Single-domain antibody variants against the ribosome-binding factor RbfA

The target was RbfA from Actinomycetota (possibly one domain of it), a factor that assists maturation of the 30S ribosomal subunit. The site comprised an N-terminal helix, the end of a later helix and the loop that follows it. The binder was a 126-residue nanobody.

Target sequence: MASSRMRRVDEAIREVAADTITKQIKDPRVGFVTVTDVQTTPDLSSARVHVSIFAAPSGPDECLEALNSAHGVVQRELARQLRMKRTPTVEFVIDTTPATAARLEEILEQVDLLDEADPE

Starting nanobody: QVQLVESGGGSVQAGGSLRLSCAASGNTDRIYAMGWFRQAPGKEREGVAALDLISESTYYADSVKGRFTVSLDNAKNTVYLQMNSLKPEDTALYYCAASNKIIPDGFLRPSKYNYWGQGTQVTVSA

Here is the predicted structure of the unmutated complex.
């Protein structure tokens, strides 16, 4: 079981980034964004945040640009909430795998009050 | 989905030492903090020591600073509480707790923790 701490860091960054995108990034180019993976370097210098983007008004590339232009908002929340010795620089990249896209479409079809009312 | 198994409680004389262990199992990738809490009869549950599993920072109640040490074995997902120079006032039921939510502050507040062990009794005789 390699580095359980780094798996926790990746999961924590995923949660903070997802919440920050939803609640604090107000750029109108941002559509429906799901964080699908986070890869953080062991020295905490950088974090690559993989996203799937749907329903972006000006397309996924403009949404990605908006997310990356707002990386400082995400990094500030990481510093505030996680208290790590170092706050990684965040870069957003689009997750283009077919399986991830199909899974997100399933989630969008299942997005109703019942699924959100009964989360794990 | 997370189980906490405590061990190490017992009876000791004042000035003695005990080491409590808390092993976490199950879906532990989302356990971001673990802590030790205690409750004496008739009193509210209070935070004793906590460990932020993201930053590895430690937190202690003023009443135990310098006497108790919390530590982590990452490979085993086990948190320890080394209790030295025990006093009769330390007598309580000690609980291990874990949080699957990120805690920005207040690591010694019981309300921040959503998984709890059954507790282990620590009794310190004068």
């Amino acid at each position: 079981m390699a580095s359980s701490r780094m798996r926790r860091v990746d999961e924590a960054i995923r949660e903070v980034a997802a919440d920050t995108i939803t609640k604090q990034i107000k750029d109108p180019r941002v559509g429906f964004v799901t964080v699908t993976d986070v890869q953080t370097t062991p020295d905490l210098s950088s974090a690559r945040v993989h996203v799937s983007i749907f329903a972006a008004p000006s397309g996924p590339d403009e949404c990605l640009e908006a997310l990356n232009s707002a990386h400082g908002v995400v990094q500030r929340e990481l510093a505030r909430q996680l208290r790590m010795k170092r706050t990684p620089t965040v870069e957003f990249v689009i997750d283009t795998t077919p399986a991830t896209a199909a899974r997100l479409e399933e989630i969008l079809e299942q997005v109703d009050l019942l699924d959100e009312a009964d989360p794990e | 989905q997370v189980q906490l198994v405590e061990s190490g409680g017992g009876s000791v004389q004042a000035g003695g030492s005990l080491r409590l262990s808390c092993a976490a199992s199950g879906n532990t990738d989302r356990i971001y903090a673990m802590g030790w809490f205690r409750q004496a009869p008739g009193k509210e549950r209070e935070g004793v020591a906590a460990l932020d599993l993201i930053s590895e920072s430690t937190y202690y109640a003023d009443s135990v600073k310098g006497r108790f040490t919390v530590s982590l074995d990452n490979a085993k997902n086990t948190v320890y509480l080394q209790m030295n120079s025990l006093k009769p006032e330390d007598t309580a039921l000690y609980y291990c707790a874990a949080s699957n939510k990120i805690i920005p502050d207040g690591f010694l507040r019981p309300s921040k923790y959503n998984y709890w062990g059954q507790g282990t009794q620590v009794t310190v005789s004068a």

Numbering is sequential along each chain rather than by an antibody scheme. On the target, the first helix contributed residues from Ser4 to Val16, the later helix Arg80, Gln81 and Leu82, and the loop Arg83, Met84 and Lys85. All substitutions were in the nanobody, and each trial was built on and compared with the best design so far. Structures and binding effects are model predictions, and experiments might show otherwise.

Trial 1. Asp52→Asn in CDR2 was predicted to be harmless. Aspartate had only grazed target Leu82, and its neutral amide counterpart grazed Leu82 and Arg83, suggesting that the charge contributed little in this design. Asp52 was retained.

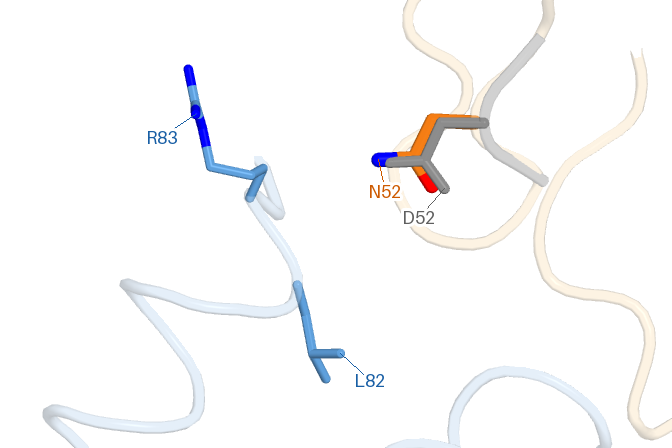
Asp52→Asn beside target Leu82 and Arg83, with the old side chain gray, the new one orange and target residues blue. Only one of the repeated predictions is pictured each time, with dashes for its possible hydrogen bonds; only those that persist from model to model count as bonds in the text.

Trial 2. Arg30→Ser in CDR1 made no appreciable difference in silico. Arginine had formed salt bridges with target Glu11 and Glu15, whereas serine made no lasting contact. Arginine had also lain near target Arg14, so relief of repulsion may have offset the lost bridges. The substitution was not adopted.

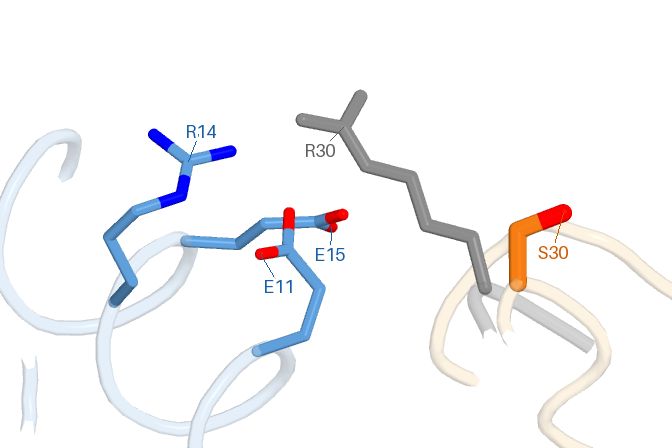
Arg30→Ser with target Glu11, Arg14 and Glu15.

Trial 3. Ile102→Thr in CDR3 was predicted to be very harmful. Isoleucine had rested against target Ala12, Gln81 and Leu82, spanning both helices. Threonine kept the latter two and hydrogen-bonded to Gln81, but lost Ala12. A smaller, polar side chain probably filled this largely hydrophobic patch poorly, and Ile102 stayed.

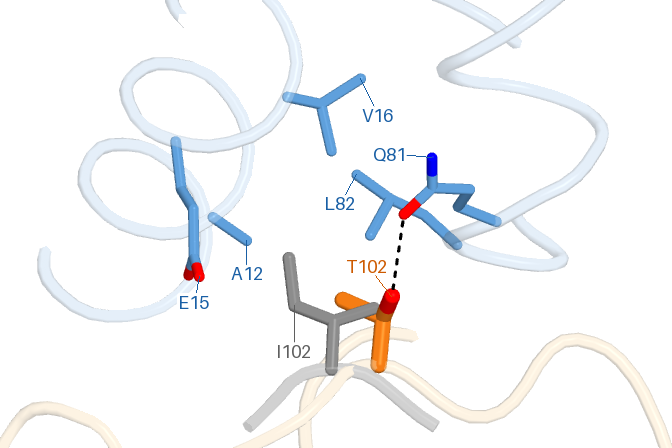
Ile102→Thr with target Ala12, Glu15, Val16, Gln81 and Leu82.

Trial 4. Tyr32→Glu in CDR1 underperformed severely in silico and was discarded. Tyrosine had lain against target Ala12 and Glu15 and hydrogen-bonded to the latter. The variant could not be placed reliably on the target, so its contacts are unknown. Replacing an aromatic ring with a negative charge near Glu15 plausibly cost packing and added repulsion.

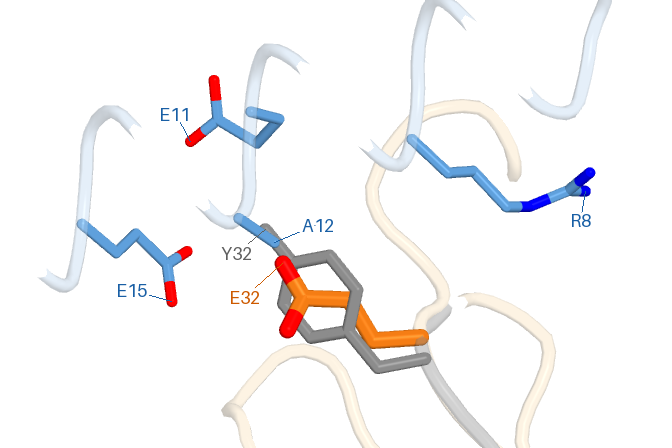
Tyr32→Glu with target Arg8, Glu11, Ala12 and Glu15.

Trial 5. Pro104→Gln in CDR3 outperformed the starting design in silico and was carried forward. Both residues leaned on target Gln81 and hydrogen-bonded through their backbone to Arg83. Elsewhere, nanobody Tyr32 gained contact with target Arg8. Removing proline may have let the loop settle differently, but the unchanged local contacts do not explain the gain.

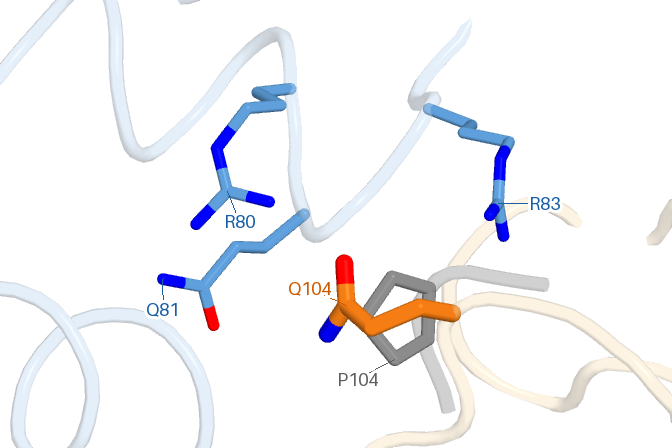
Pro104→Gln with target Arg80, Gln81 and Arg83.

Trial 6. Ser55→Asn in CDR2 was predicted to be helpful and joined Gln104 in the best design so far. Serine had simply rested on target Arg83. Asparagine kept that contact and added hydrogen bonds to the backbone of Leu82 and Arg83, probably because its amide reaches farther than a hydroxyl. Nanobody Asp52 also gained a salt bridge with Arg83, while Ile54 lost its backbone hydrogen bond to target Arg5.

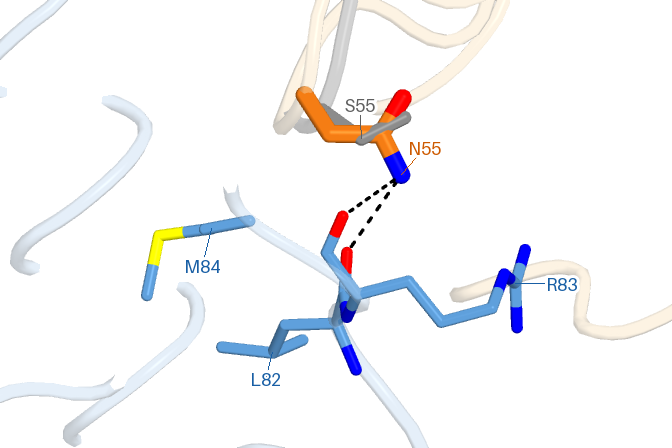
Ser55→Asn with target Leu82, Arg83 and Met84.

Trial 7. Glu56→Asp in CDR2 underperformed in silico, so glutamate was kept. Either acid formed a salt bridge with target Arg5, and with aspartate, nanobody Ile54 regained its backbone hydrogen bond to that arginine. The shorter side chain may have imposed poorer geometry, although the contacts offer no clear cause.

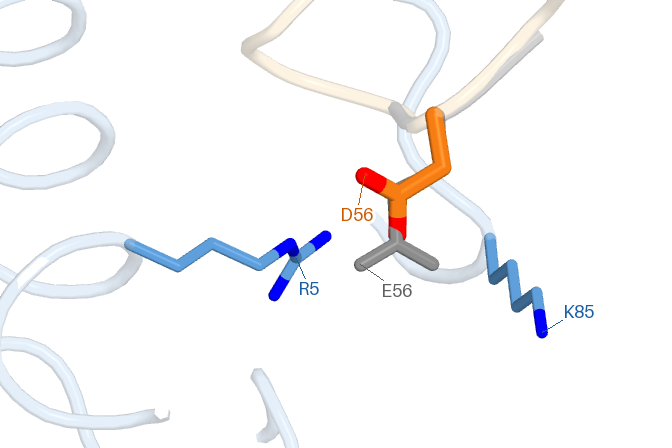
Glu56→Asp with target Arg5 and Lys85.

Trial 8. Tyr32→Trp + Phe107→His, in CDR1 and CDR3, outperformed the best design so far in silico, and both were adopted. Tyrosine had covered target Arg8, Glu11 and Ala12 and hydrogen-bonded to Glu15. Tryptophan packed against all of these and hydrogen-bonded instead to the backbone of Arg8. Phe107 had only brushed target Arg83, and histidine made no persistent contact.

Elsewhere, nanobody Asn77 gained a hydrogen bond to Arg8 and Ile102 reached Glu15, while the Ile31 bond to Arg8 and the Asp52 and Asn55 bonds to Arg83 disappeared. The broader indole ring plausibly suited the helix surface, but neither substitution was tested alone, so the credit cannot be assigned.

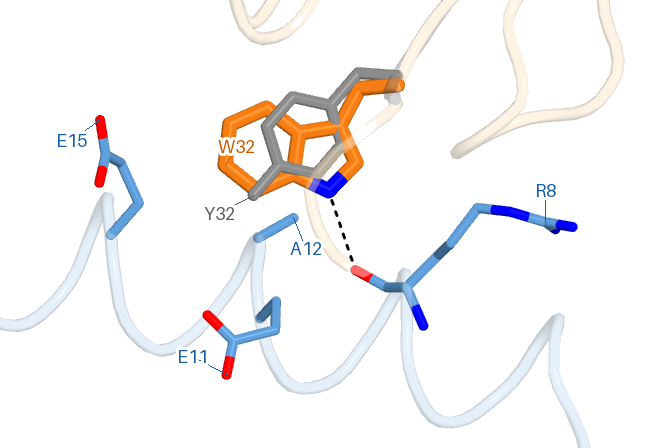
Tyr32→Trp with target Arg8, Glu11, Ala12 and Glu15.

Trial 9. Thr28→Gln in CDR1 had an essentially neutral predicted effect. Threonine had scarcely reached target Arg8; with glutamine, the backbones of nanobody residues 28 and 31 both hydrogen-bonded to it. However, Asn77 lost its bond to Arg8, and Gln104 its backbone bond to target Arg83. These exchanges apparently balanced, and Thr28 remained.

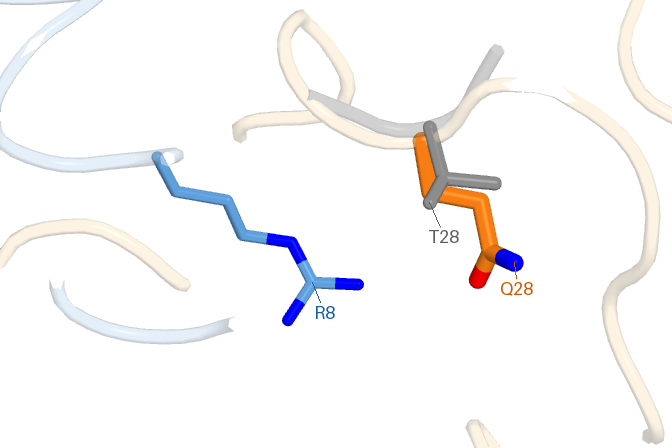
Thr28→Gln beside target Arg8.

Trial 10. Asn55→Met was predicted to be harmful and was rejected. Methionine still lay against target Arg83 but lacked the amide that had bonded to the Leu82 backbone, a likely reason for the decline. Nanobody Ile54 gained contact with target Val9, but Trp32 lost its packing on Arg8 and Ile102 on Ala12. Gln104 traded a hydrogen bond to Arg80, present in the best design so far, for one to the Gln81 backbone.

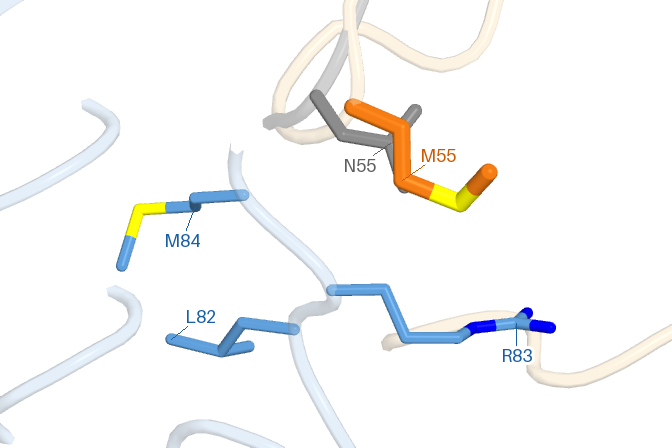
Asn55→Met with target Leu82, Arg83 and Met84.

Trial 11. Asn55→Trp + Gln104→Arg underperformed by a wide margin in silico, and neither was kept. No dependable binding arrangement emerged. The pair removed the amides that had bonded to the target's Leu82 backbone and Arg80 while adding bulk and positive charge, but this trial alone could not separate their effects.

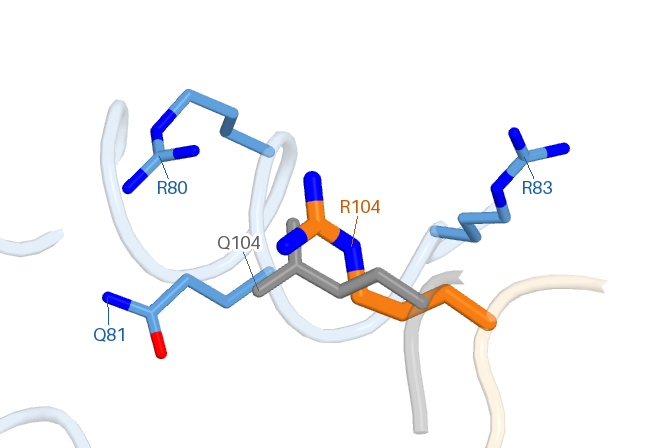
Gln104→Arg with target Arg80, Gln81 and Arg83.

Trial 12. Gln104→Arg alone was predicted to be harmless, and glutamine stayed. Arginine lost the hydrogen bond to target Arg80 and brought its charge near Arg80 and Arg83, yet it packed against Arg80 and Gln81 and preserved the backbone bond to Arg83. Nanobody Asn77 lost its bond to target Arg8. This tolerance implicated Trp55, alone or in combination, in the preceding result.

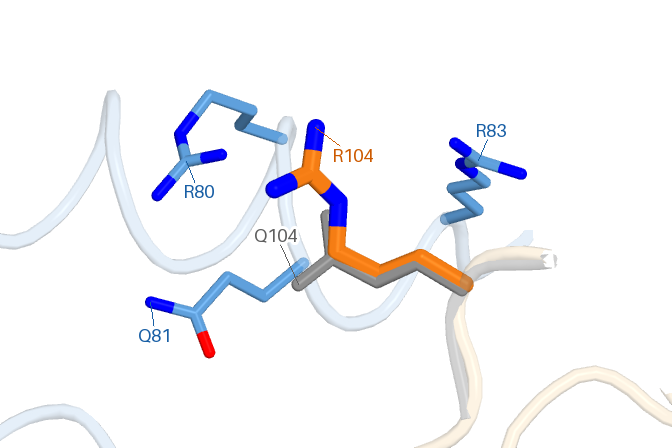
Gln104→Arg as a single substitution, with target Arg80, Gln81 and Arg83.

Trial 13. Gln104→Lys performed on a par with the best design so far in silico and was not adopted. Lysine replaced the hydrogen bond to target Arg80 with a close approach of like charges, but retained the Gln81 contact and the backbone bond to Arg83. The position thus seemed to accept long polar side chains, even positive ones.

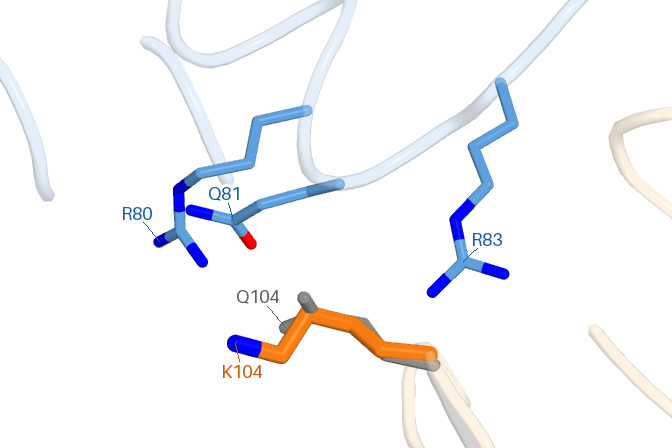
Gln104→Lys with target Arg80, Gln81 and Arg83.

Trial 14. Arg30→Pro was predicted to be strongly harmful and was discarded. Proline still touched target Glu11 but formed no salt bridge with it or Glu15. Nanobody Asp29 also lost its packing and salt bridge with target Arg7, and Asn77 its bond to Arg8. Because serine had been tolerated here in the starting design, distortion of CDR1 by proline was a likelier cause than lost charge alone.

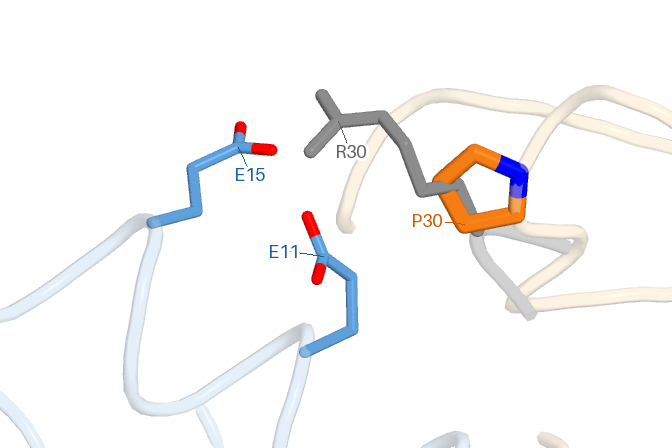
Arg30→Pro with target Glu11 and Glu15.

Trial 15. Asn55→Thr underperformed in silico, leaving asparagine in place. Like serine and methionine, threonine contacted target Arg83 without bonding to the Leu82 backbone. New backbone hydrogen bonds from nanobody Ile31 to target Arg8 and from Ile54 to Arg5 apparently did not compensate.

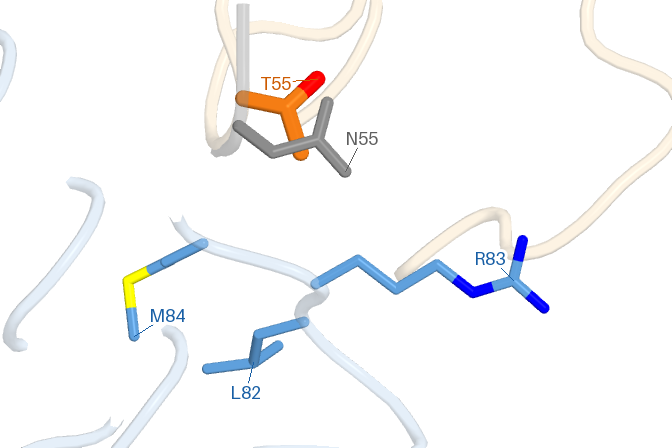
Asn55→Thr with target Leu82, Arg83 and Met84.

Trial 16. Arg30→Ala + Ile102→Leu was predicted to be harmful, and the pair was dropped. Alanine gave up arginine's contacts with target Glu11 and Glu15. Leucine retained Leu82 but lost Ala12 and Glu15. Nanobody Ile31 and Ile54 gained contacts with target Arg8, and Gln104 switched from Arg80 to the Gln81 backbone. The earlier tolerance of Ser30 hinted that leucine's different branching was the problem, though this was not isolated.

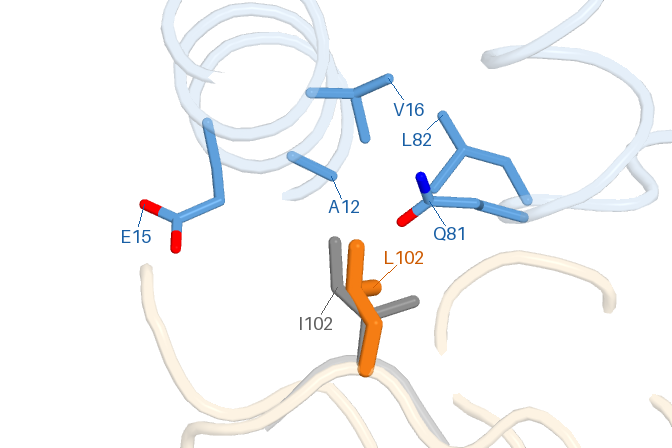
Ile102→Leu with target Ala12, Glu15, Val16, Gln81 and Leu82.

Trial 17. Asn55→Asp + Ile102→Met greatly underperformed in silico and was rejected. Aspartate formed a salt bridge with target Arg83 but, lacking a side-chain donor, lost the bond to the Leu82 backbone. Methionine contacted Ala12, Glu15 and Val16 but left Leu82. Nanobody Ile31 and Ile54 regained their backbone bonds, and Gln104 again shifted from Arg80 to Gln81. Both substitutions loosened contact with Leu82, and either or both may have been responsible.

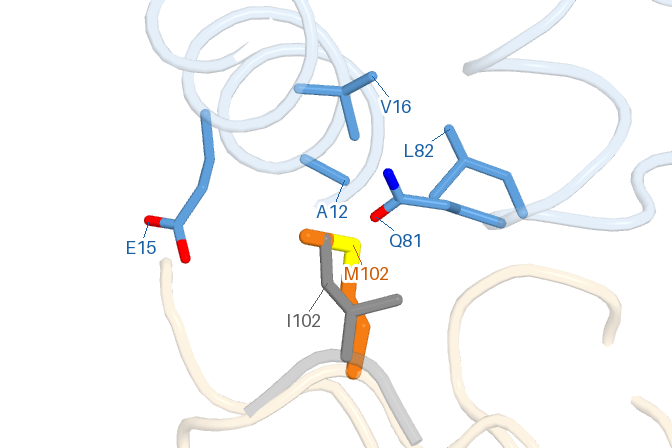
Ile102→Met with target Ala12, Glu15, Val16, Gln81 and Leu82.

The best design overall came from trial 8 and carried Tyr32→Trp + Ser55→Asn + Pro104→Gln + Phe107→His. It far outperformed the starting nanobody in silico, and its interface was modelled with confidence.

Final nanobody: QVQLVESGGGSVQAGGSLRLSCAASGNTDRIWAMGWFRQAPGKEREGVAALDLINESTYYADSVKGRFTVSLDNAKNTVYLQMNSLKPEDTALYYCAASNKIIQDGHLRPSKYNYWGQGTQVTVSA

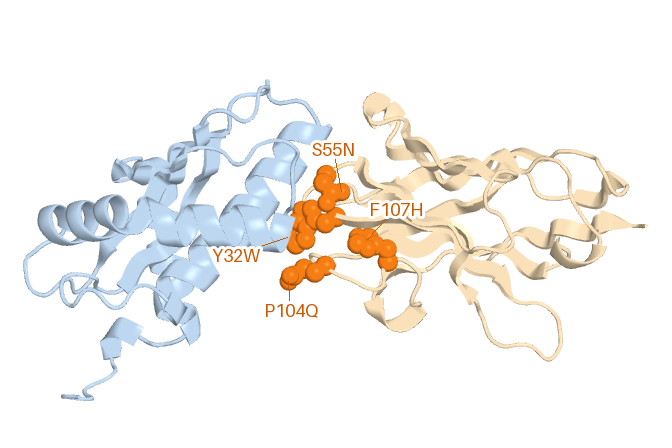
The final complex, with the target pale blue, the nanobody pale orange and side chains differing from the start as orange spheres.

Against this target, the predictions favored a hydrophobic center with well-placed polar groups around it. Nanobody Ile102 bridged target Ala12 and Leu82, alongside Ile54, which also touched Met84; every variant lacking Ile102 fared worse, although only threonine was tested alone. Position 32 suited an aromatic ring along the first helix, with tryptophan in the best design. Position 55 favored asparagine, whose amide could donate to the Leu82 backbone, and position 104 accepted glutamine, arginine or lysine beside Gln81.

At the edges, nanobody Glu56 paired with target Arg5 and Asp29 with Arg7, while Leu53, Asn74 and Asn77 engaged Arg8. The salt bridges of Arg30 appeared dispensable in the starting design. The predictions disfavored proline at 30, glutamate at 32, the shorter acid at 56, threonine at 102 and replacement of the amide at 55.